# Minibinder variants against a Vibrio DUF3313 protein

The target is a DUF3313 domain-containing protein from Vibrio.

Target sequence: MLRSLLICTCILFFAGCSSHSMYNYYVEPVPITKGVTKYKLGTVKVNLTLGHGAIEGDETFASEEVLNQEFFDDIQKYMQEQGILAASENQESPTVDITIDYKRTFNIGGKALRKPEISHHVVVSQNGKKLADFGMSHYTTKYAYFEEAAVDFKILSFLWDEKDEPKDVDLASQLMIKELAGLGK

Starting minibinder: QSLFGMNFAGMSEEEMMELFEALTRALEEEEEEEGEDSEEYEEILKAAMTLAFHFLYYGKKAGNEEAYERAIEFFEKFASEEELRSILRLFD

Predicted structure:
Amino acid sequence: MLRSLLICTCILFFAGCSSHSMYNYYVEPVPITKGVTKYKLGTVKVNLTLGHGAIEGDETFASEEVLNQEFFDDIQKYMQEQGILAASENQESPTVDITIDYKRTFNIGGKALRKPEISHHVVVSQNGKKLADFGMSHYTTKYAYFEEAAVDFKILSFLWDEKDEPKDVDLASQLMIKELAGLGK
Amino acid sequence: QSLFGMNFAGMSEEEMMELFEALTRALEEEEEEEGEDSEEYEEILKAAMTLAFHFLYYGKKAGNEEAYERAIEFFEKFASEEELRSILRLFD
């Protein structure tokens, strides 16, 4: 019975071209305990890229600085809600630093949006030592079933715009912190 | 301009409401025969939701309370109260 060898070989050749990736590792499993460890929020850095169809000189959409503040606020909110936010002066808590590559994607005509393309990278460190390093590349926001259908309707109707972009930011921030809260044993 | 990407262009509001009601009845029949997990149920649900979103948004803008209330009733039946609340926040 040699059925699995051919399938694995073909899939690995072509599936390996996907731009999506995610990996996690734990260097020091003792310092990170799932559901217990709290983190100081360090740097949140957003790198904004404008996708095809951006209107030159248009200031309708949030600047990189505004987008960065929105991500910072939402990340802090979710860390508080998950019970994993430590006071900034706590010397016993590790620090989390987050880098976000955010590509704003435009609908036809450049006045409305589609879902963003996002990559994020999270580094947990303590006393100059890296404790965890993880992330996800080239993904987009995915809402719950009925909510996703509503978002699809709004995108198709040219109704997803600058007032909705904070919802994509909020959902991406929630994902990042759910991953962070899931670290450890 | 195609409203739903399914070529509903040229349909009147009355024609869309008739289709919406037919799709709703079809959902109930398919649920009884095959259950909520069938591929056909899923397809009918997506079409009905597209029309329900149309009535939520454009019915409200036009002051068409009947169309808006029909869309609310649809989601009250086929979604949870929390899911409906989330949908409504998207159309604020």
């Amino acid at each position: 019975m040699l059925r699995s060898l051919l399938i694995c070989t073909c899939i690995l050749f072509f599936a390996g071209c996907s731009s999506h990736s995610m990996y996690n590792y734990y260097v020091e499993p003792v310092p990170i305990t799932k559901g217990v460890t709290k983190y100081k929020l360090g740097t949140v850095k957003v790198n904004l890229t404008l996708g095809h169809g951006a209107i030159e000189g248009d200031e309708t959409f949030a600047s990189e600085e505004v987008l960065n503040q929105e991500f910072f606020d939402d990340i802090q909110k979710y860390m508080q809600e998950q019970g994993i936010l430590a006071a900034s002066e706590n010397q016993e808590s590790p620090t989390v630093d987050i880098t976000i590559d955010y590509k704003r994607t435009f609908n036809i005509g450049g006045k409305a949006l589609r879902k963003p393309e996002i990559s994020h990278h999270v580094v947990v460190s303590q006393n100059g030592k890296k404790l965890a390093d993880f992330g996800m590349s080239h993904y987009t926001t995915k809402y719950a079933y009925f909510e996703e259908a509503a978002v699809d309707f709004k995108i198709l109707s040219f109704l997803w715009d600058e007032k909705d972009e904070p919802k994509d930011v909020d959902l991406a921030s929630q994902l990042m912190i759910k991953e962070l809260a899931g670290l450890g044993k | 301009q195609s409203l739903f990407g399914m070529n509903f262009a040229g349909m009147s509001e009355e024609e869309m409401m008739e289709l919406f009601e037919a799709l709703t009845r079809a959902l109930e029949e398919e649920e009884e025969e095959e259950g909520e997990d069938s591929e056909e149920y899923e397809e009918i649900l997506k079409a009905a939701m597209t029309l329900a979103f149309h009535f939520l948004y454009y019915g409200k803008k036009a002051g068409n309370e009947e169309a808006y209330e029909r869309a609310i009733e649809f989601f009250e039946k086929f979604a949870s109260e929390e899911e409906l609340r989330s949908i409504l926040r998207l159309f604020d």

All structures and outcomes described here are predictions from a model, and none has been checked by experiment.

## 1. Phe4Ile/Met49Lys

Phe4Ile/Met49Lys is computed to be strongly unfavorable relative to the parent (the best design so far, here the starting one). In binder helix 3, Met49 lies against target Tyr145, Phe146 and Ala149, while Phe4 has no stable contact. The variant cannot be placed reliably. Putting a charge on that hydrophobic patch is the likelier cause.

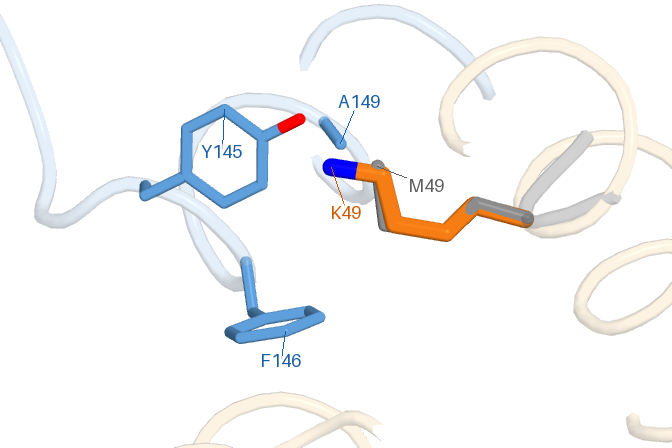
Met49Lys near target Tyr145, Phe146 and Ala149, with the old side chain gray, the new one orange and target residues blue. In every panel, a dashed line is a polar contact in that particular model; the text goes by what most predictions agree on, which may be fewer bonds.

## 2. Glu42Ala/Phe53Ile/Phe91Val

By the model, Glu42Ala/Phe53Ile/Phe91Val is far less likely to bind. The parent's Glu42 hydrogen-bonds to target Tyr145, Phe53 covers Ala149, Ala150 and Phe153, and Phe91 in helix 5 meets Ala150, Phe153 and Lys154. No dependable complex emerges. Losing a hydrogen bond and two neighboring rings at once may be too much.

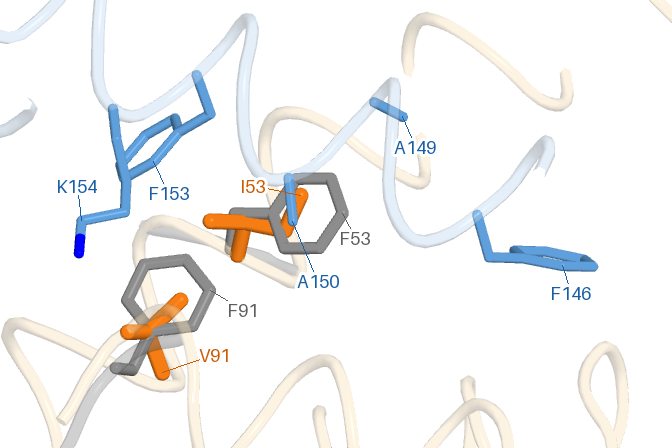
Phe53Ile and Phe91Val beside target Ala149, Ala150, Phe153 and Lys154.

## 3. Glu42Gln/Leu90His/Phe91Ile

Glu42Gln/Leu90His/Phe91Ile is computed to be unfavorable. Gln42 only grazes target Tyr145, without the hydrogen bond. His90 keeps Leu90's contacts with target Glu147 and Val151 and reaches Tyr143, but leaves Trp160; Ile91 retains Phe91's partners. The binder's tail gains backbone hydrogen bonds to target Lys154 and Lys167, which apparently do not make up for the losses.

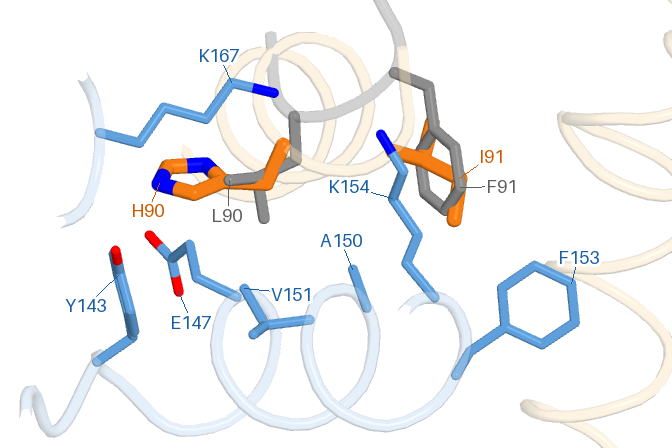
Leu90His and Phe91Ile among target Tyr143, Glu147, Val151, Phe153, Lys154 and Lys167.

## 4. Thr50Ile/Phe53Tyr/Phe91His

With Thr50Ile/Phe53Tyr/Phe91His, modelled binding becomes much less likely. Thr50 only brushes target Phe153 in the parent, whereas Phe53 and Phe91 both rest on Ala150 and Phe153. The variant's placement is uncertain. Both ring swaps bring polar atoms to a surface that probably offers them few partners.

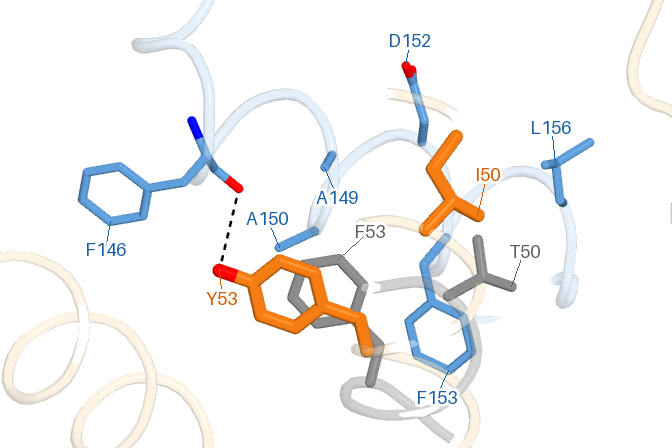
Phe53Tyr and Thr50Ile near target Ala149, Ala150, Asp152 and Phe153.

## 5. Gln1Leu/Tyr58Phe/Phe75Ile

The model rates Gln1Leu/Tyr58Phe/Phe75Ile less likely to bind. Leu1 gains a contact with target Phe153, but Phe58 loses Tyr58's light touch on Phe153, Ser157 and Leu159. In helix 4, Ile75 no longer reaches target Phe146, which binder Phe78 now meets. Binder Leu45 also leaves Tyr145, so the cost may come from looser packing around these adjacent target rings.

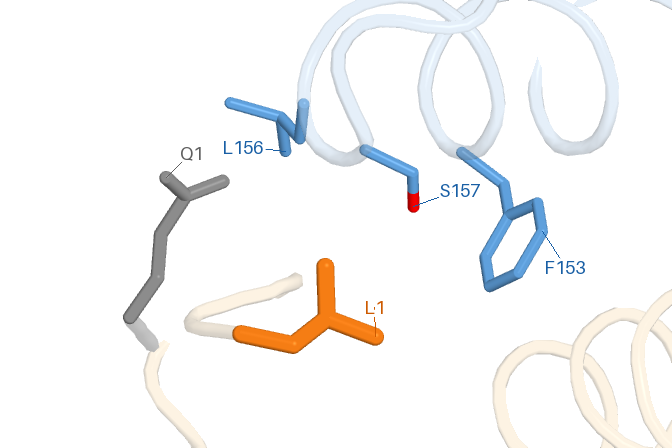
Gln1Leu beside target Phe153, Leu156 and Ser157.

## 6. Phe53Tyr/His54Lys/Phe91Tyr

Phe53Tyr/His54Lys/Phe91Tyr comes out strongly unfavorable in the computation. All of the original side chains touch target Phe153, and the variant finds no convincing position on the target. Surrounding that nonpolar ring with added hydroxyls and a charge plausibly makes burial costly.

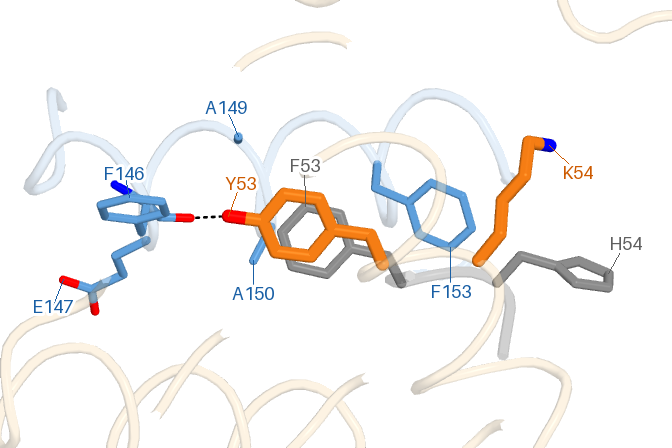
Phe53Tyr and His54Lys near target Phe146, Ala149, Ala150 and Phe153.

## 7. Gln1Glu/Phe53Tyr

Gln1Glu/Phe53Tyr is also far less likely to bind, by the model, and gives no reliable complex. The parent's Gln1 merely skims target Phe158, so suspicion falls on Tyr53. Its hydroxyl may lack room or a partner against target Ala149, Ala150 and Phe153, although the swap is not isolated.

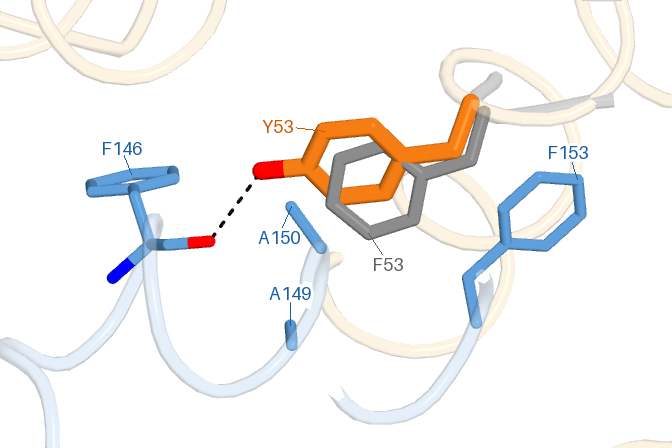
Phe53Tyr facing target Phe146, Ala149, Ala150 and Phe153.

## 8. Phe4Met/Ala79Met/Arg89Val

Phe4Met/Ala79Met/Arg89Val is computed to be about neutral, and the parent stays. Loop residue Met79 meets target Phe146 as alanine did, position 89 still grazes Lys167, and position 4 remains uninvolved. Binder Ile87 gains target Glu147, while Leu45 loses Tyr145 and Phe75 loses Phe146. The extra bulk seems only to redistribute contacts.

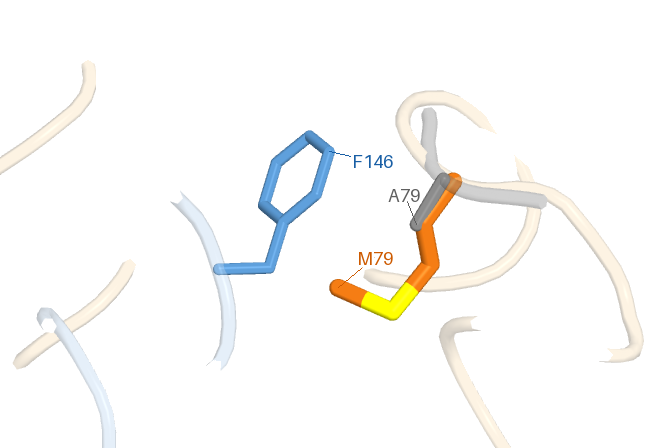
Ala79Met next to target Phe146.

## 9. Gly5Ile/Ile87Val

Gly5Ile/Ile87Val is more likely to bind, by the model, and becomes the parent. Val87 in helix 5 keeps isoleucine's contact with target Phe146, and position 5 has no stable contact before or after. The binder shifts on the target. A shorter side chain at 87 or a stiffer helix 1 could help, but the contacts do not explain the gain.

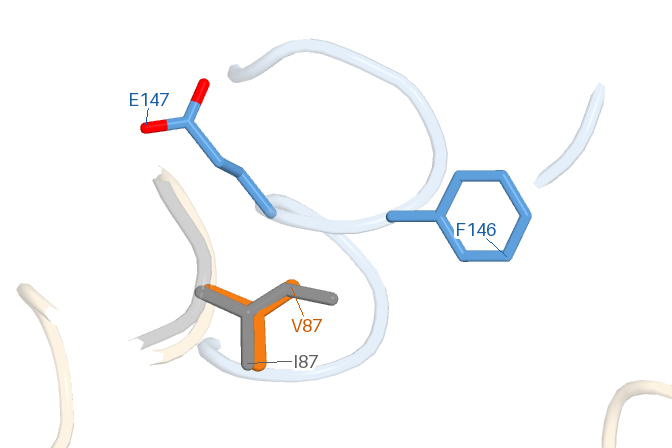
Ile87Val beside target Phe146 and Glu147.

## 10. Lys46Asp/Met49Thr

Against the new parent, Lys46Asp/Met49Thr is computed to be highly unfavorable. Lys46 sits at the edge of target Tyr145, and Met49 spans Tyr145, Phe146 and Ala149. The variant has no trustworthy placement. The charge reversal, or its pairing with a shorter neighbor, may disturb this end of helix 3.

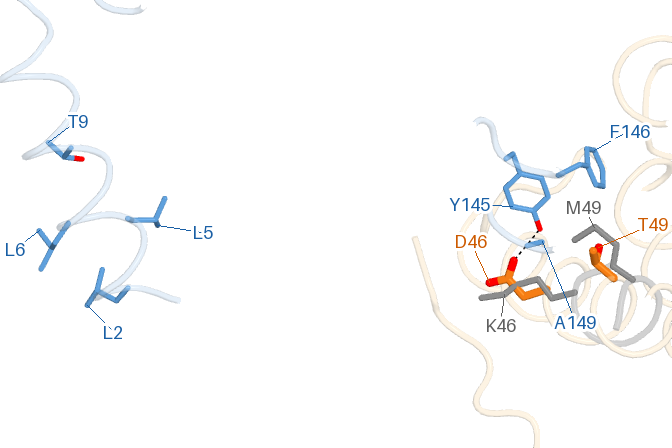
Met49Thr and Lys46Asp with target Tyr145, Phe146, Ala149 and nearby Leu2, Leu5, Leu6 and Thr9.

## 11. Lys46Val/Phe53Val

Lys46Val/Phe53Val makes binding much less likely in the model. Val46 still grazes target Tyr145, and Val53 keeps Ala149, Ala150 and Phe153. As the binder shifts, its Tyr57 and Tyr58 gain target Phe153, His54 loses it, and Leu90 gains Ala150. These contacts give no clear reason for so large a drop.

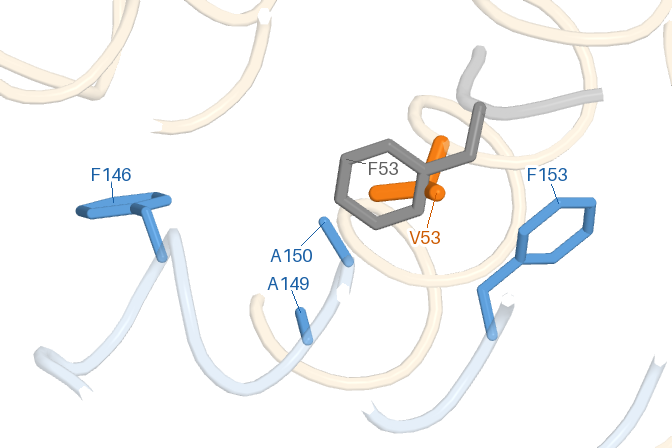
Phe53Val against target Phe146, Ala149, Ala150 and Phe153.

## 12. Glu43Tyr/Leu45Ile/Phe91Tyr

For Glu43Tyr/Leu45Ile/Phe91Tyr, the computed effect is strongly unfavorable. Glu43 makes no lasting contact in the parent, but Leu45 leans on target Tyr145 and Phe91 on Ala150, Phe153 and Lys154. The model cannot settle on a complex. Altered branching at 45 or a buried hydroxyl at 91 could be responsible.

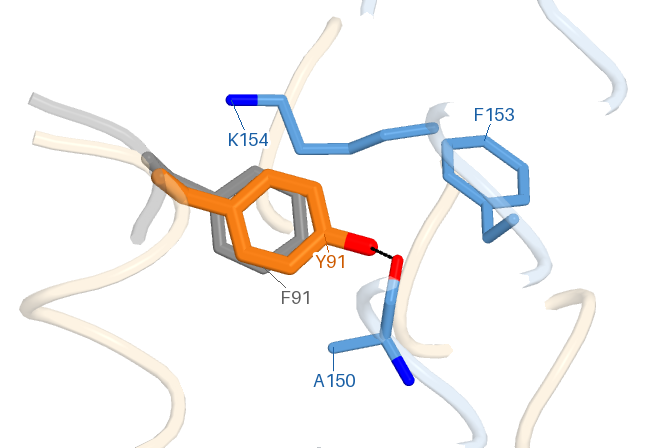
Phe91Tyr beside target Ala150, Phe153 and Lys154.

## 13. Phe4Ser/Phe53Lys

By the model, Phe4Ser/Phe53Lys is far less likely to bind, and its position on the target is unresolved. In this parent Phe4 touches target Leu156, so serine removes a hydrophobic partner. Lys53 brings a charge to target Ala149, Ala150 and Phe153, probably the greater cost.

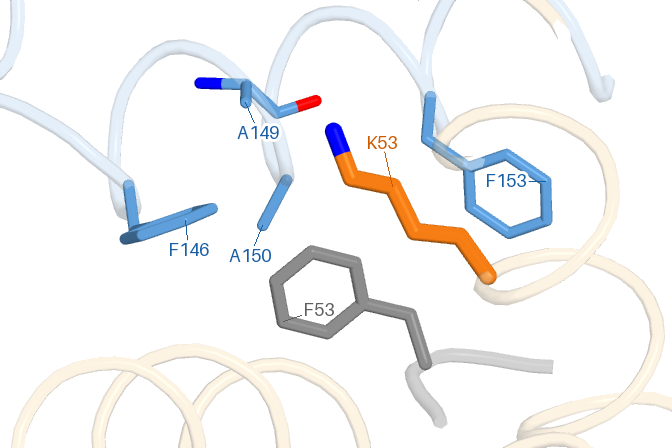
Phe53Lys near target Phe146, Ala149, Ala150 and Phe153.

## 14. Met11Tyr/Tyr57His/Ile72Val

Met11Tyr/Tyr57His/Ile72Val is computed to be favorable and is carried forward. His57 in helix 3 keeps tyrosine's contact with target Leu159, while positions 11 and 72 stay off the interface. The binder shifts, and its Leu45 gains target Phe146. Better seating is a possible explanation, but no single swap can be credited.

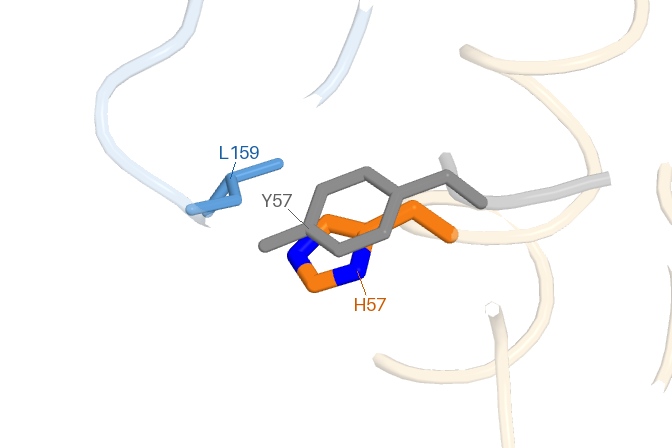
Tyr57His next to target Leu159.

## 15. Met49Thr/Phe53Pro/Ser80Pro

The model finds Met49Thr/Phe53Pro/Ser80Pro more likely to bind, and it replaces the parent. Thr49 keeps target Tyr145 and Phe146, Pro53 keeps Ala150 and Phe153, and both release Ala149. In the loop, Pro80 adds a contact with Phe146 that serine lacked.

The binder shifts again: its His57 and Tyr58 gain target Phe153 and Phe4 meets Leu156, while Val87 leaves Phe146 and Leu90 leaves Glu147. Proline usually strains a helix, but here it may, with the smaller Thr49, let helix 3 settle differently. Met49Thr lost ground alongside Lys46Asp, so its effect appears to depend on context.

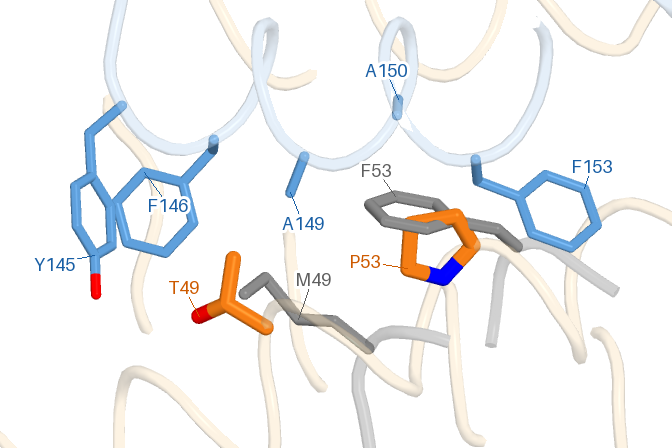
Phe53Pro and Met49Thr against target Tyr145, Phe146, Ala149, Ala150 and Phe153.

## The resulting design

Variant 15 is the best overall and carries the swaps of variants 9, 14 and 15. By the model, it is far more likely to bind than the starting design, and its interface is predicted with confidence.

Final sequence: QSLFIMNFAGYSEEEMMELFEALTRALEEEEEEEGEDSEEYEEILKAATTLAPHFLHYGKKAGNEEAYERAVEFFEKFAPEEELRSVLRLFD

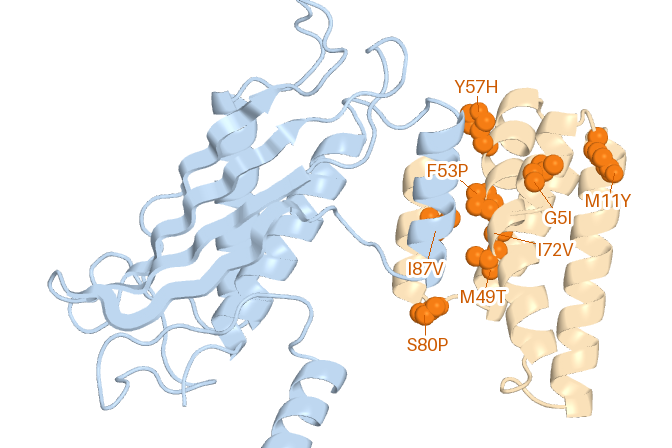
The final complex, with the target pale blue, the binder pale orange and side chains that differ from the start as orange spheres.

## What this target wants

The predictions favor largely hydrophobic cover for two rings on the target's helix. Target Phe146 is enclosed by binder Leu45, Thr49, Phe74, Phe75, Phe78, Ala79 and Pro80, with Leu45 and Thr49 also covering Tyr145. Target Phe153 takes compact Pro53 and the rings of His54, His57, Tyr58 and Phe91.

Binder helix 5 supplies both nonpolar and polar partners. Val87, Leu90 and Phe91 cover target Ala150, and Leu90 also meets Trp160 and forms a backbone hydrogen bond to Lys154. Ser86 hydrogen-bonds to target Glu147 and Lys167. Glu83 accepts hydrogen bonds from the target backbone at Tyr145 to Glu147, though it sits close to Glu147's like charge.

The predictions argue against lysine at binder positions 49 and 53, tyrosine at 53, and replacing Lys46 or Phe91. Position 53 should stay nonpolar, but small size is not enough, since the valine and isoleucine variants fared badly. Every swap came with others, so the favored combinations are safest kept intact.